Side-chain changes in a minibinder against an archaeal CopG domain protein

The target is an archaeal ribbon-helix-helix protein CopG domain-containing protein.

Target sequence: MSERLSIVVPKDLNKEIEDLQKILKMDKSTLIRYLLSKSIEEIRIETAINEYRNEKVSFGKASEIAGVNLWRFIDICHQNNIPLKFSKDDAQVGIDFVEKFDFDEYETLMKKKLKNVD

Starting binder: SKLAGKASKILLALIVKIKDDPSADFEEVSKLIDSVLEGDDDDIPDEVVKEFLAENPGELKNILLEVFKSPKEEEMTSKEAKKLILKKLKKVMQ

Predicted complex (target, then binder):
Amino acid sequence: MSERLSIVVPKDLNKEIEDLQKILKMDKSTLIRYLLSKSIEEIRIETAINEYRNEKVSFGKASEIAGVNLWRFIDICHQNNIPLKFSKDDAQVGIDFVEKFDFDEYETLMKKKLKNVD
Amino acid sequence: SKLAGKASKILLALIVKIKDDPSADFEEVSKLIDSVLEGDDDDIPDEVVKEFLAENPGELKNILLEVFKSPKEEEMTSKEAKKLILKKLKKVMQ
């Protein structure tokens, strides 16, 4: 299902759109949808970085705001020089988790799922 | 190798997830692994990576512990953690 949008654009902006149409060999409607999608993606990532940087959200929540998986968001942060730091306090929490997490039980469960995948 | 590279991404993602949510259960860990595999488009089948992880739980546990124990007086960055993980994984694969 699609929705209709109507906007008025300045003459200078419309000229830039038409110049890009010639460069990219796209019709105007296709180009505008592409620009909107790309801009929304960029805004979500920028917002996520700012929310994380300002300590308003956890790293996991920031990746959800950005609309990308955790690994991809780690990569984005590296590219933008946003350090993900592991302190001594993080170390104890992580050690406790790893020692309590039953890796042998998890392995057994995962092997079961691998054999049952169609 | 490509297998070591993909496994290192999963282990780094796990470290970040554990730091962010230390109450994660088996389902959340499984979802995280699946999301990393889906987002990384290479020629290695997901099953090969999952089998490697499933066959090496003791070694993977030790790698995670080493990363968490590394920041004694100074913070460790995720880039430094990734390098350590990759180095250790290459030794496991010898």

All structures and outcomes here are computed rather than measured, so real binding may differ.

The first mutant changes the binder by K17→N and E75→Q, and predicted binding is weaker than for the starting design, which remains the reference. Position 17 hardly meets the target either way. In a binder loop, E75 forms a salt bridge with target K85; neutral glutamine loses this and the contact with target S87, though neither loss is isolated as the cause.

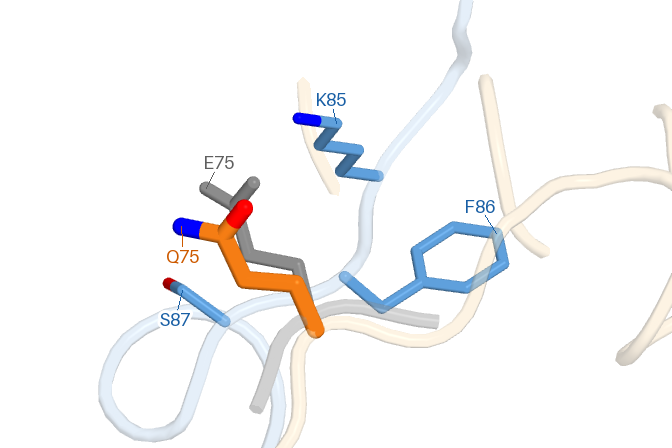
E75→Q beside target K85, F86 and S87, with the old side chain gray, the new one orange and target residues blue. Here and below, any dashes link polar atoms that lie close in one sampled model; a bond that most other predictions lack is treated as absent in the text.

With K50→M alone, computed binding goes up. In binder helix 3, lysine rests against target L114, while methionine reaches target K113 too. An uncharged, hydrophobic chain probably suits a leucine and a lysine stem better. Binder D34 also gains a salt bridge to target K113, while the bridge from binder E75 disappears, suggesting it is dispensable. This becomes the reference.

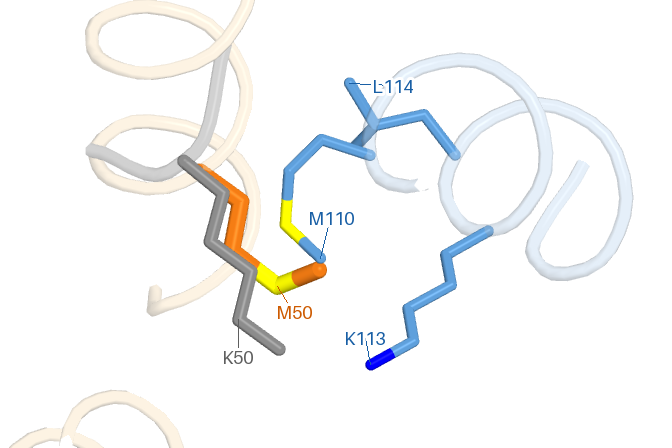
K50→M with target M110, K113 and L114.

S30→D with L53→M weakens predicted binding. The helix 2 aspartate gains a hydrogen bond to target Y106 and a salt bridge to target K113, while the methionine only grazes target M110. Elsewhere, binder A13 leaves target W71 and binder S35 loses its backbone hydrogen bond to target N69, which may outweigh the gains.

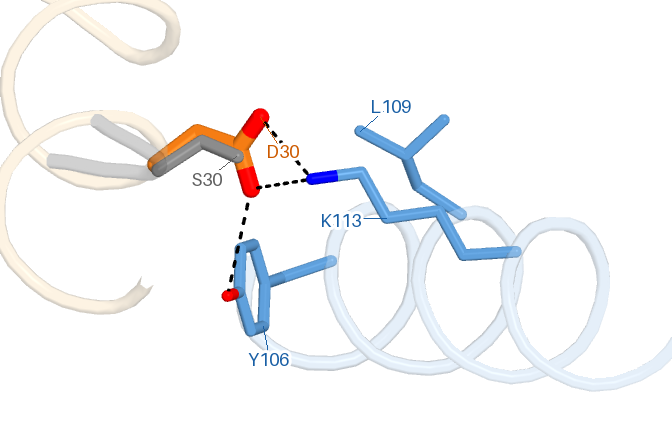
S30→D with target Y106, L109 and K113.

Combining A24→L and E55→W sends computed binding sharply down. In the reference, the loop alanine touches target F97 and the glutamate pairs with target K111. The mutant cannot be placed reliably, so crowding and a lost charge pair are only possible explanations.

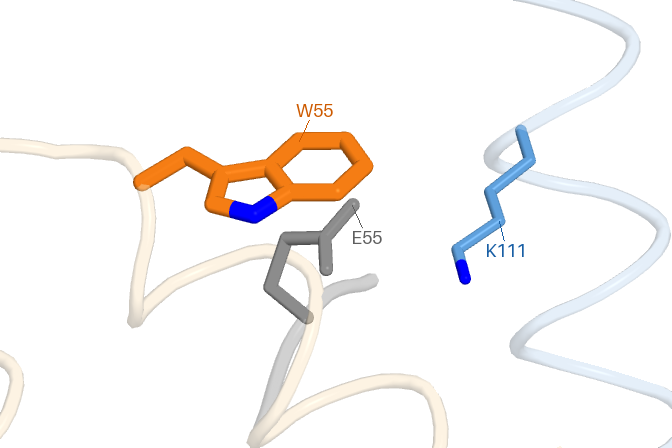
E55→W near target K111, overlaid on the reference pose.

Predicted binding is also much weaker with G39→A and P57→G. Binder G39 only brushes target N69, whereas P57, in binder helix 3, sits against target F103 and E107. No dependable pose emerges, but glycine at 57 leaves no side chain to fill that spot.

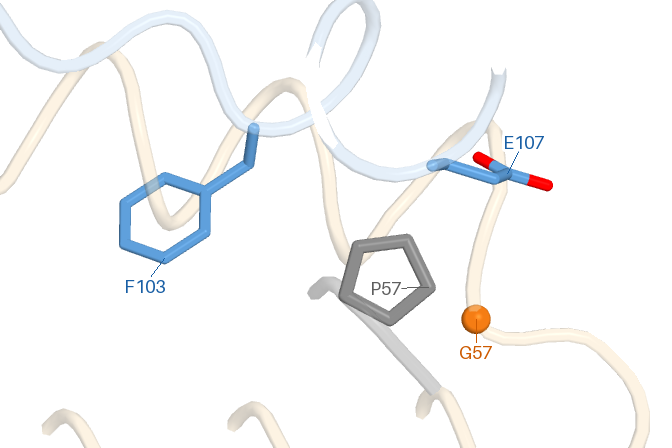
P57→G near target F103 and E107, overlaid on the reference pose.

A13→F, I18→L and D34→E together bring computed binding far down. The original residues meet target W71, F97 and K113, respectively. Phenylalanine may be too large where alanine lies against tryptophan, but the mutant's placement is too uncertain to tell.

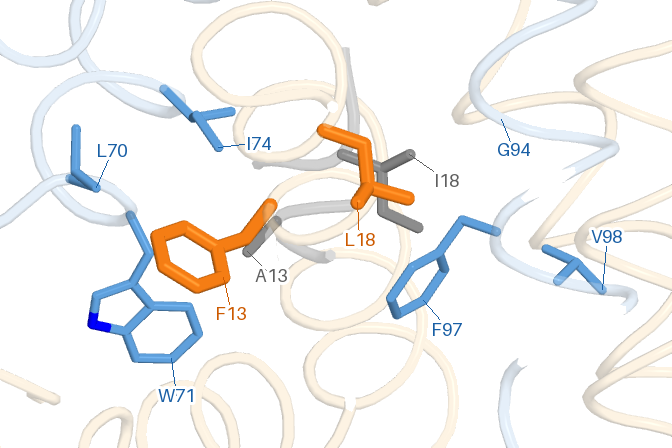
A13→F and I18→L with target residues including W71, I74 and F97.

The mutant carrying E47→K, L53→M and K72→L has stronger predicted binding and becomes the reference. All three sit in helix 3. Position 47 goes from marginal contact to a salt bridge with target D118, and 53 still has no steady partner. At 72, a lysine that skims target K88 gives way to a leucine against target A91 and I95. That hydrophobic match plausibly helps, although the substitutions are not separated.

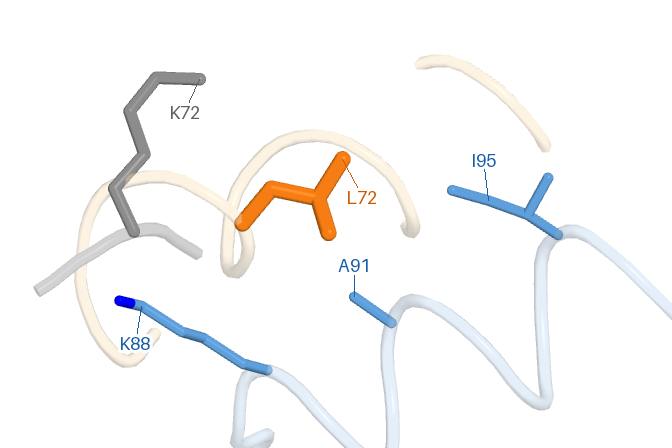
K72→L with target K88, A91 and I95.

Computed binding falls steeply with L65→F and K69→E. The leucine originally lies against target I95 and V98, and the lysine also leans on that isoleucine. A bulky ring and a carboxylate may suit this aliphatic surface poorly, but there is no trustworthy pose to check.

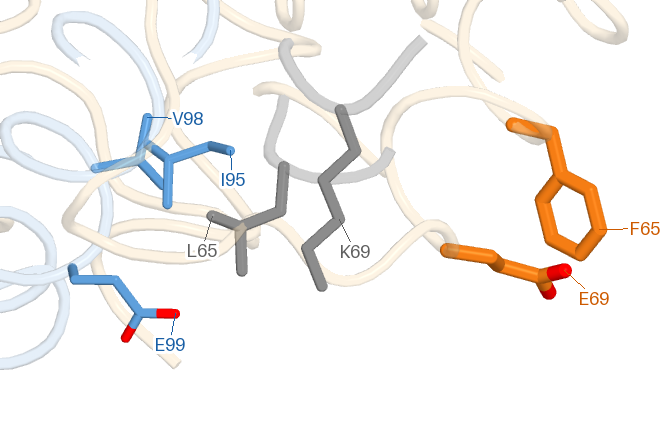
L65→F and K69→E near target I95, V98 and E99, overlaid on the reference pose.

S30→Q, A54→H and L72→E make predicted binding much weaker. Position 30 trades a hydrogen bond with target K113 for contact with target M110, and 54 shifts from target M110 to K111. Glutamate at 72 abandons target A91 and I95, consistent with that patch preferring leucine to either charged residue.

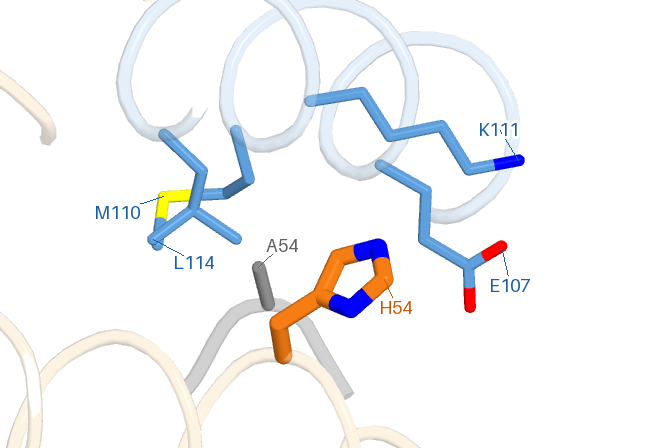
A54→H with target E107, M110, K111 and L114.

For I33→T, D34→E and E75→A, computed binding goes down. Threonine replaces hydrophobic contact with target Y106 by a hydrogen bond, glutamate keeps the bridge to target K113, and alanine no longer reaches target K85. The new bond may not repay the lost packing.

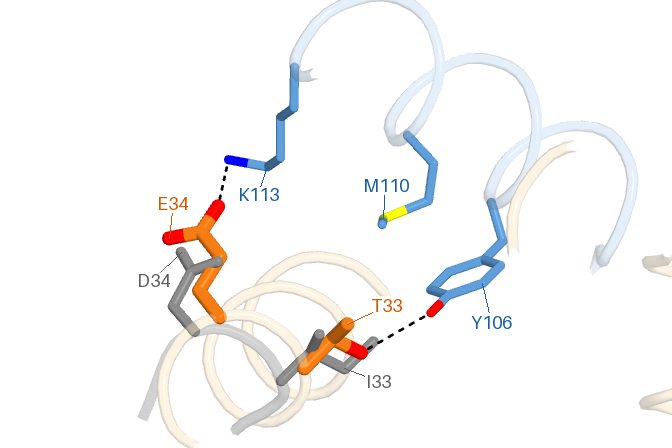
I33→T and D34→E with target Y106, M110 and K113.

Much weaker predicted binding follows V29→Y, D34→Q and K82→Y. Tyrosine at 29 adds target F97 to the existing contact with target F101, and tyrosine at 82, in helix 4, reaches target W71. However, glutamine gives up the salt bridge to target K113, and binder F68 loses target F86. The larger rings may disturb the surrounding fit.

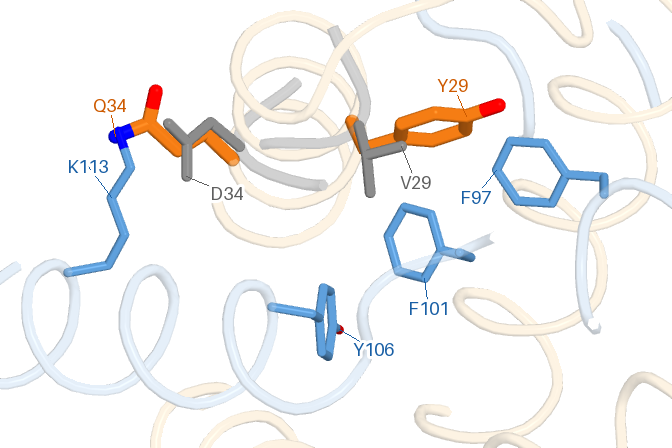
V29→Y and D34→Q with target F97, F101, Y106 and K113.

Pairing D34→E with T77→M lowers computed binding greatly. The bridge to target K113 survives, and loop position 77 extends from target P83 to N81 and I82 as well. Meanwhile binder A13, V16 and S35 lose contacts with target W71, L84 and N69, so the local gain may come with an unfavorable shift elsewhere.

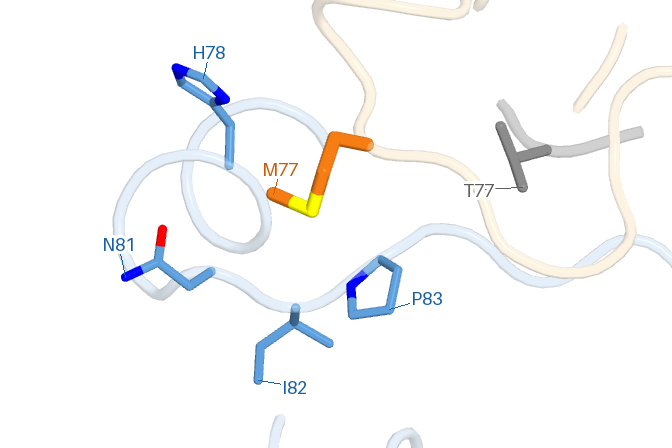
T77→M with target H78, N81, I82 and P83, the reference binder overlaid on the mutant's pose.

With D20→N and F26→K, predicted binding is weaker. The helix 1 aspartate hydrogen-bonds to the backbone of target F59 and G60, which asparagine fails to do. The helix 2 phenylalanine spans target F101, D102, E105, Y106 and L109; lysine bridges to target E105 but covers less of this largely hydrophobic patch. Either loss could matter.

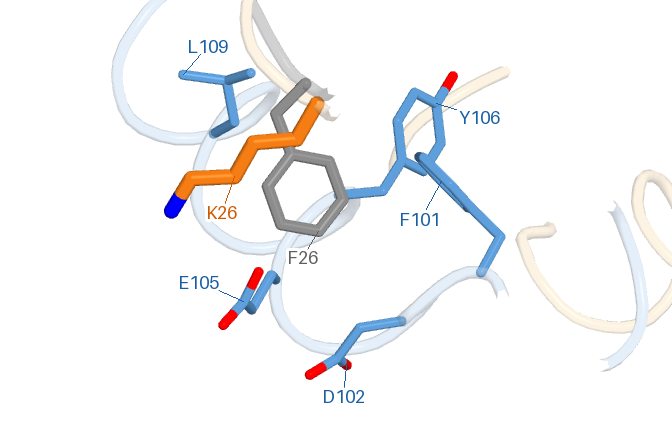
F26→K with target F101, D102, E105, Y106 and L109.

K9→F, K19→Y and M50→Q produce a large drop in computed binding. In the reference, binder K9 lies on target W71, binder K19 bonds to target D90 and the backbone of target K85, and binder M50 covers target K113 and L114. Tyrosine cannot keep the salt bridge to that aspartate, but without a reliable pose the cause stays open.

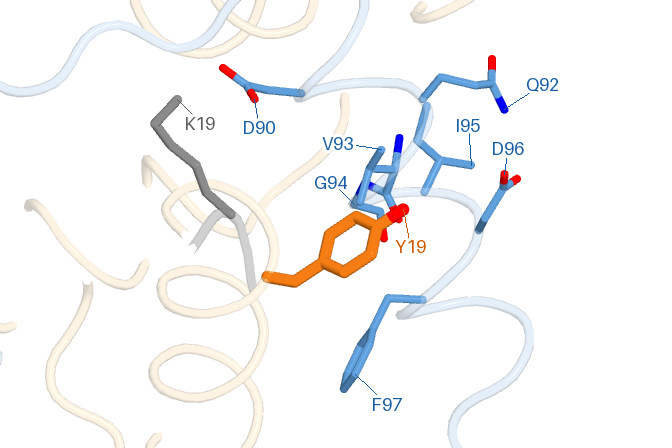
K19→Y near target D90, V93, G94 and F97, overlaid on the reference pose.

Next come K47→N and P57→I, and predicted binding is stronger, making this the reference. Asparagine gives up the bridge to target D118, so that pair appears unnecessary. Isoleucine contacts target F103 as well as E107, whereas proline in the preceding reference reaches only the latter. Nearby, binder M53 settles against target M110. Better hydrophobic packing is a plausible explanation, though neither substitution is tested alone.

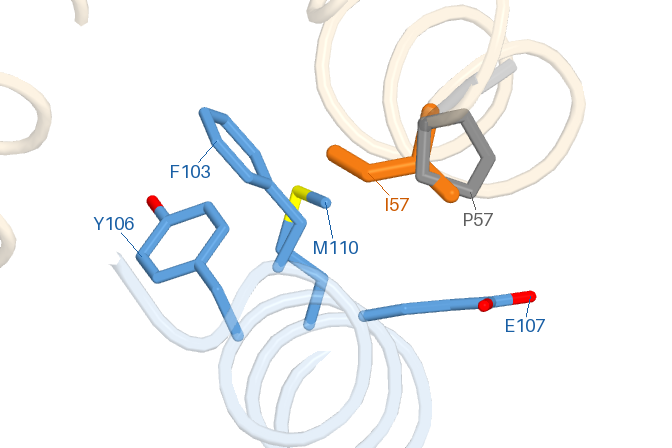
P57→I with target F103, Y106, E107 and M110.

Computed binding goes far down with K19→F and I57→V. Phenylalanine stays against target F86 and D90 but loses lysine's salt bridge and its hydrogen bond to the target K85 backbone. Valine keeps isoleucine's partners, although binder M53 loses target M110. The missing polar bonds look the likelier cause.

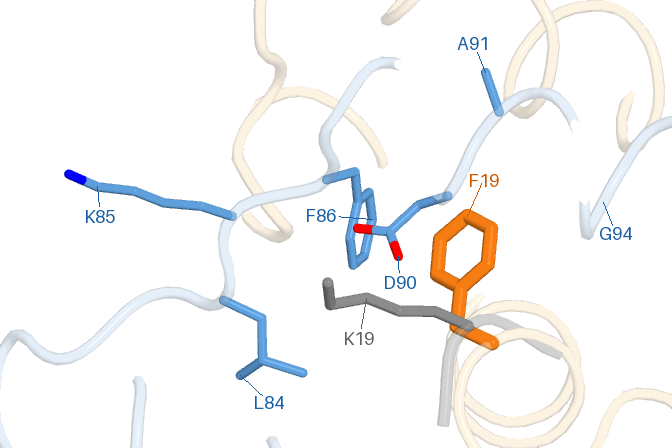
K19→F with target L84, K85, F86 and D90.

K69→R leaves predicted binding about the same, and the reference stays. Both side chains rest on target I95, presumably through their similar aliphatic stems.

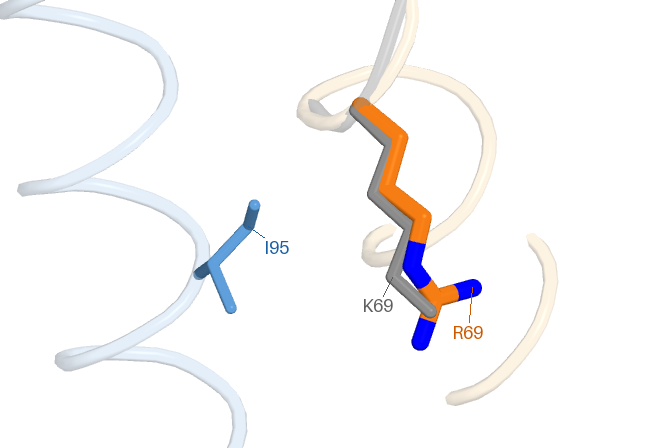
K69→R with target I95.

The best design overall carries E47→N, K50→M, L53→M, P57→I and K72→L, all in helix 3, and its predicted binding is much stronger than that of the start.

Final binder: SKLAGKASKILLALIVKIKDDPSADFEEVSKLIDSVLEGDDDDIPDNVVMEFMAENIGELKNILLEVFKSPLEEEMTSKEAKKLILKKLKKVMQ

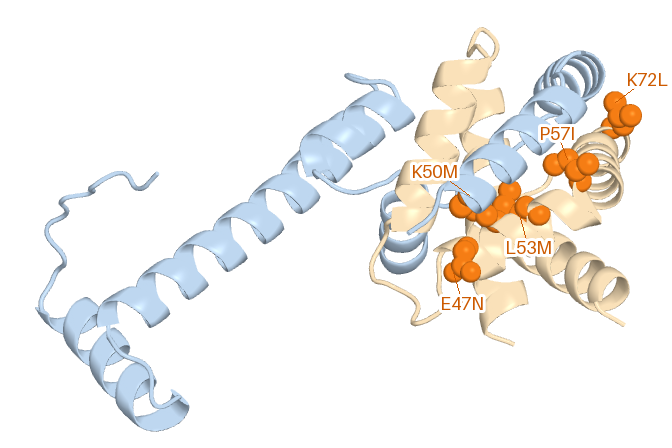
The final complex, with the target pale blue, the binder pale orange and side chains that differ from the start as orange spheres.

The predictions favor hydrophobic, nonaromatic side chains at the altered contact sites of binder helix 3: methionine at 50 against target K113 and L114, isoleucine at 57 against target F103, and leucine at 72 against target A91. Only the methionine's benefit is shown in isolation. Between them, binder L64, L65 and F68 cover the surface around target V98.

The favored designs also keep lysine at binder position 19 for target D90 and the K85 backbone, and aspartate at 20 for the target F59 and G60 backbone. In helix 2, they retain an aromatic F26 and aliphatic I33 against target Y106, plus aspartate at 34 facing target K113. Binder M76 and S78 pair backbone to backbone with target F86 and L84, though neither is varied.

The predictions disfavor aromatics at binder position 19, charge at 26 or 72, glycine at 57 and replacing D34, with the caution that these lessons come from combined substitutions. Extra bulk or a new polar bond is best avoided when it costs established contacts elsewhere.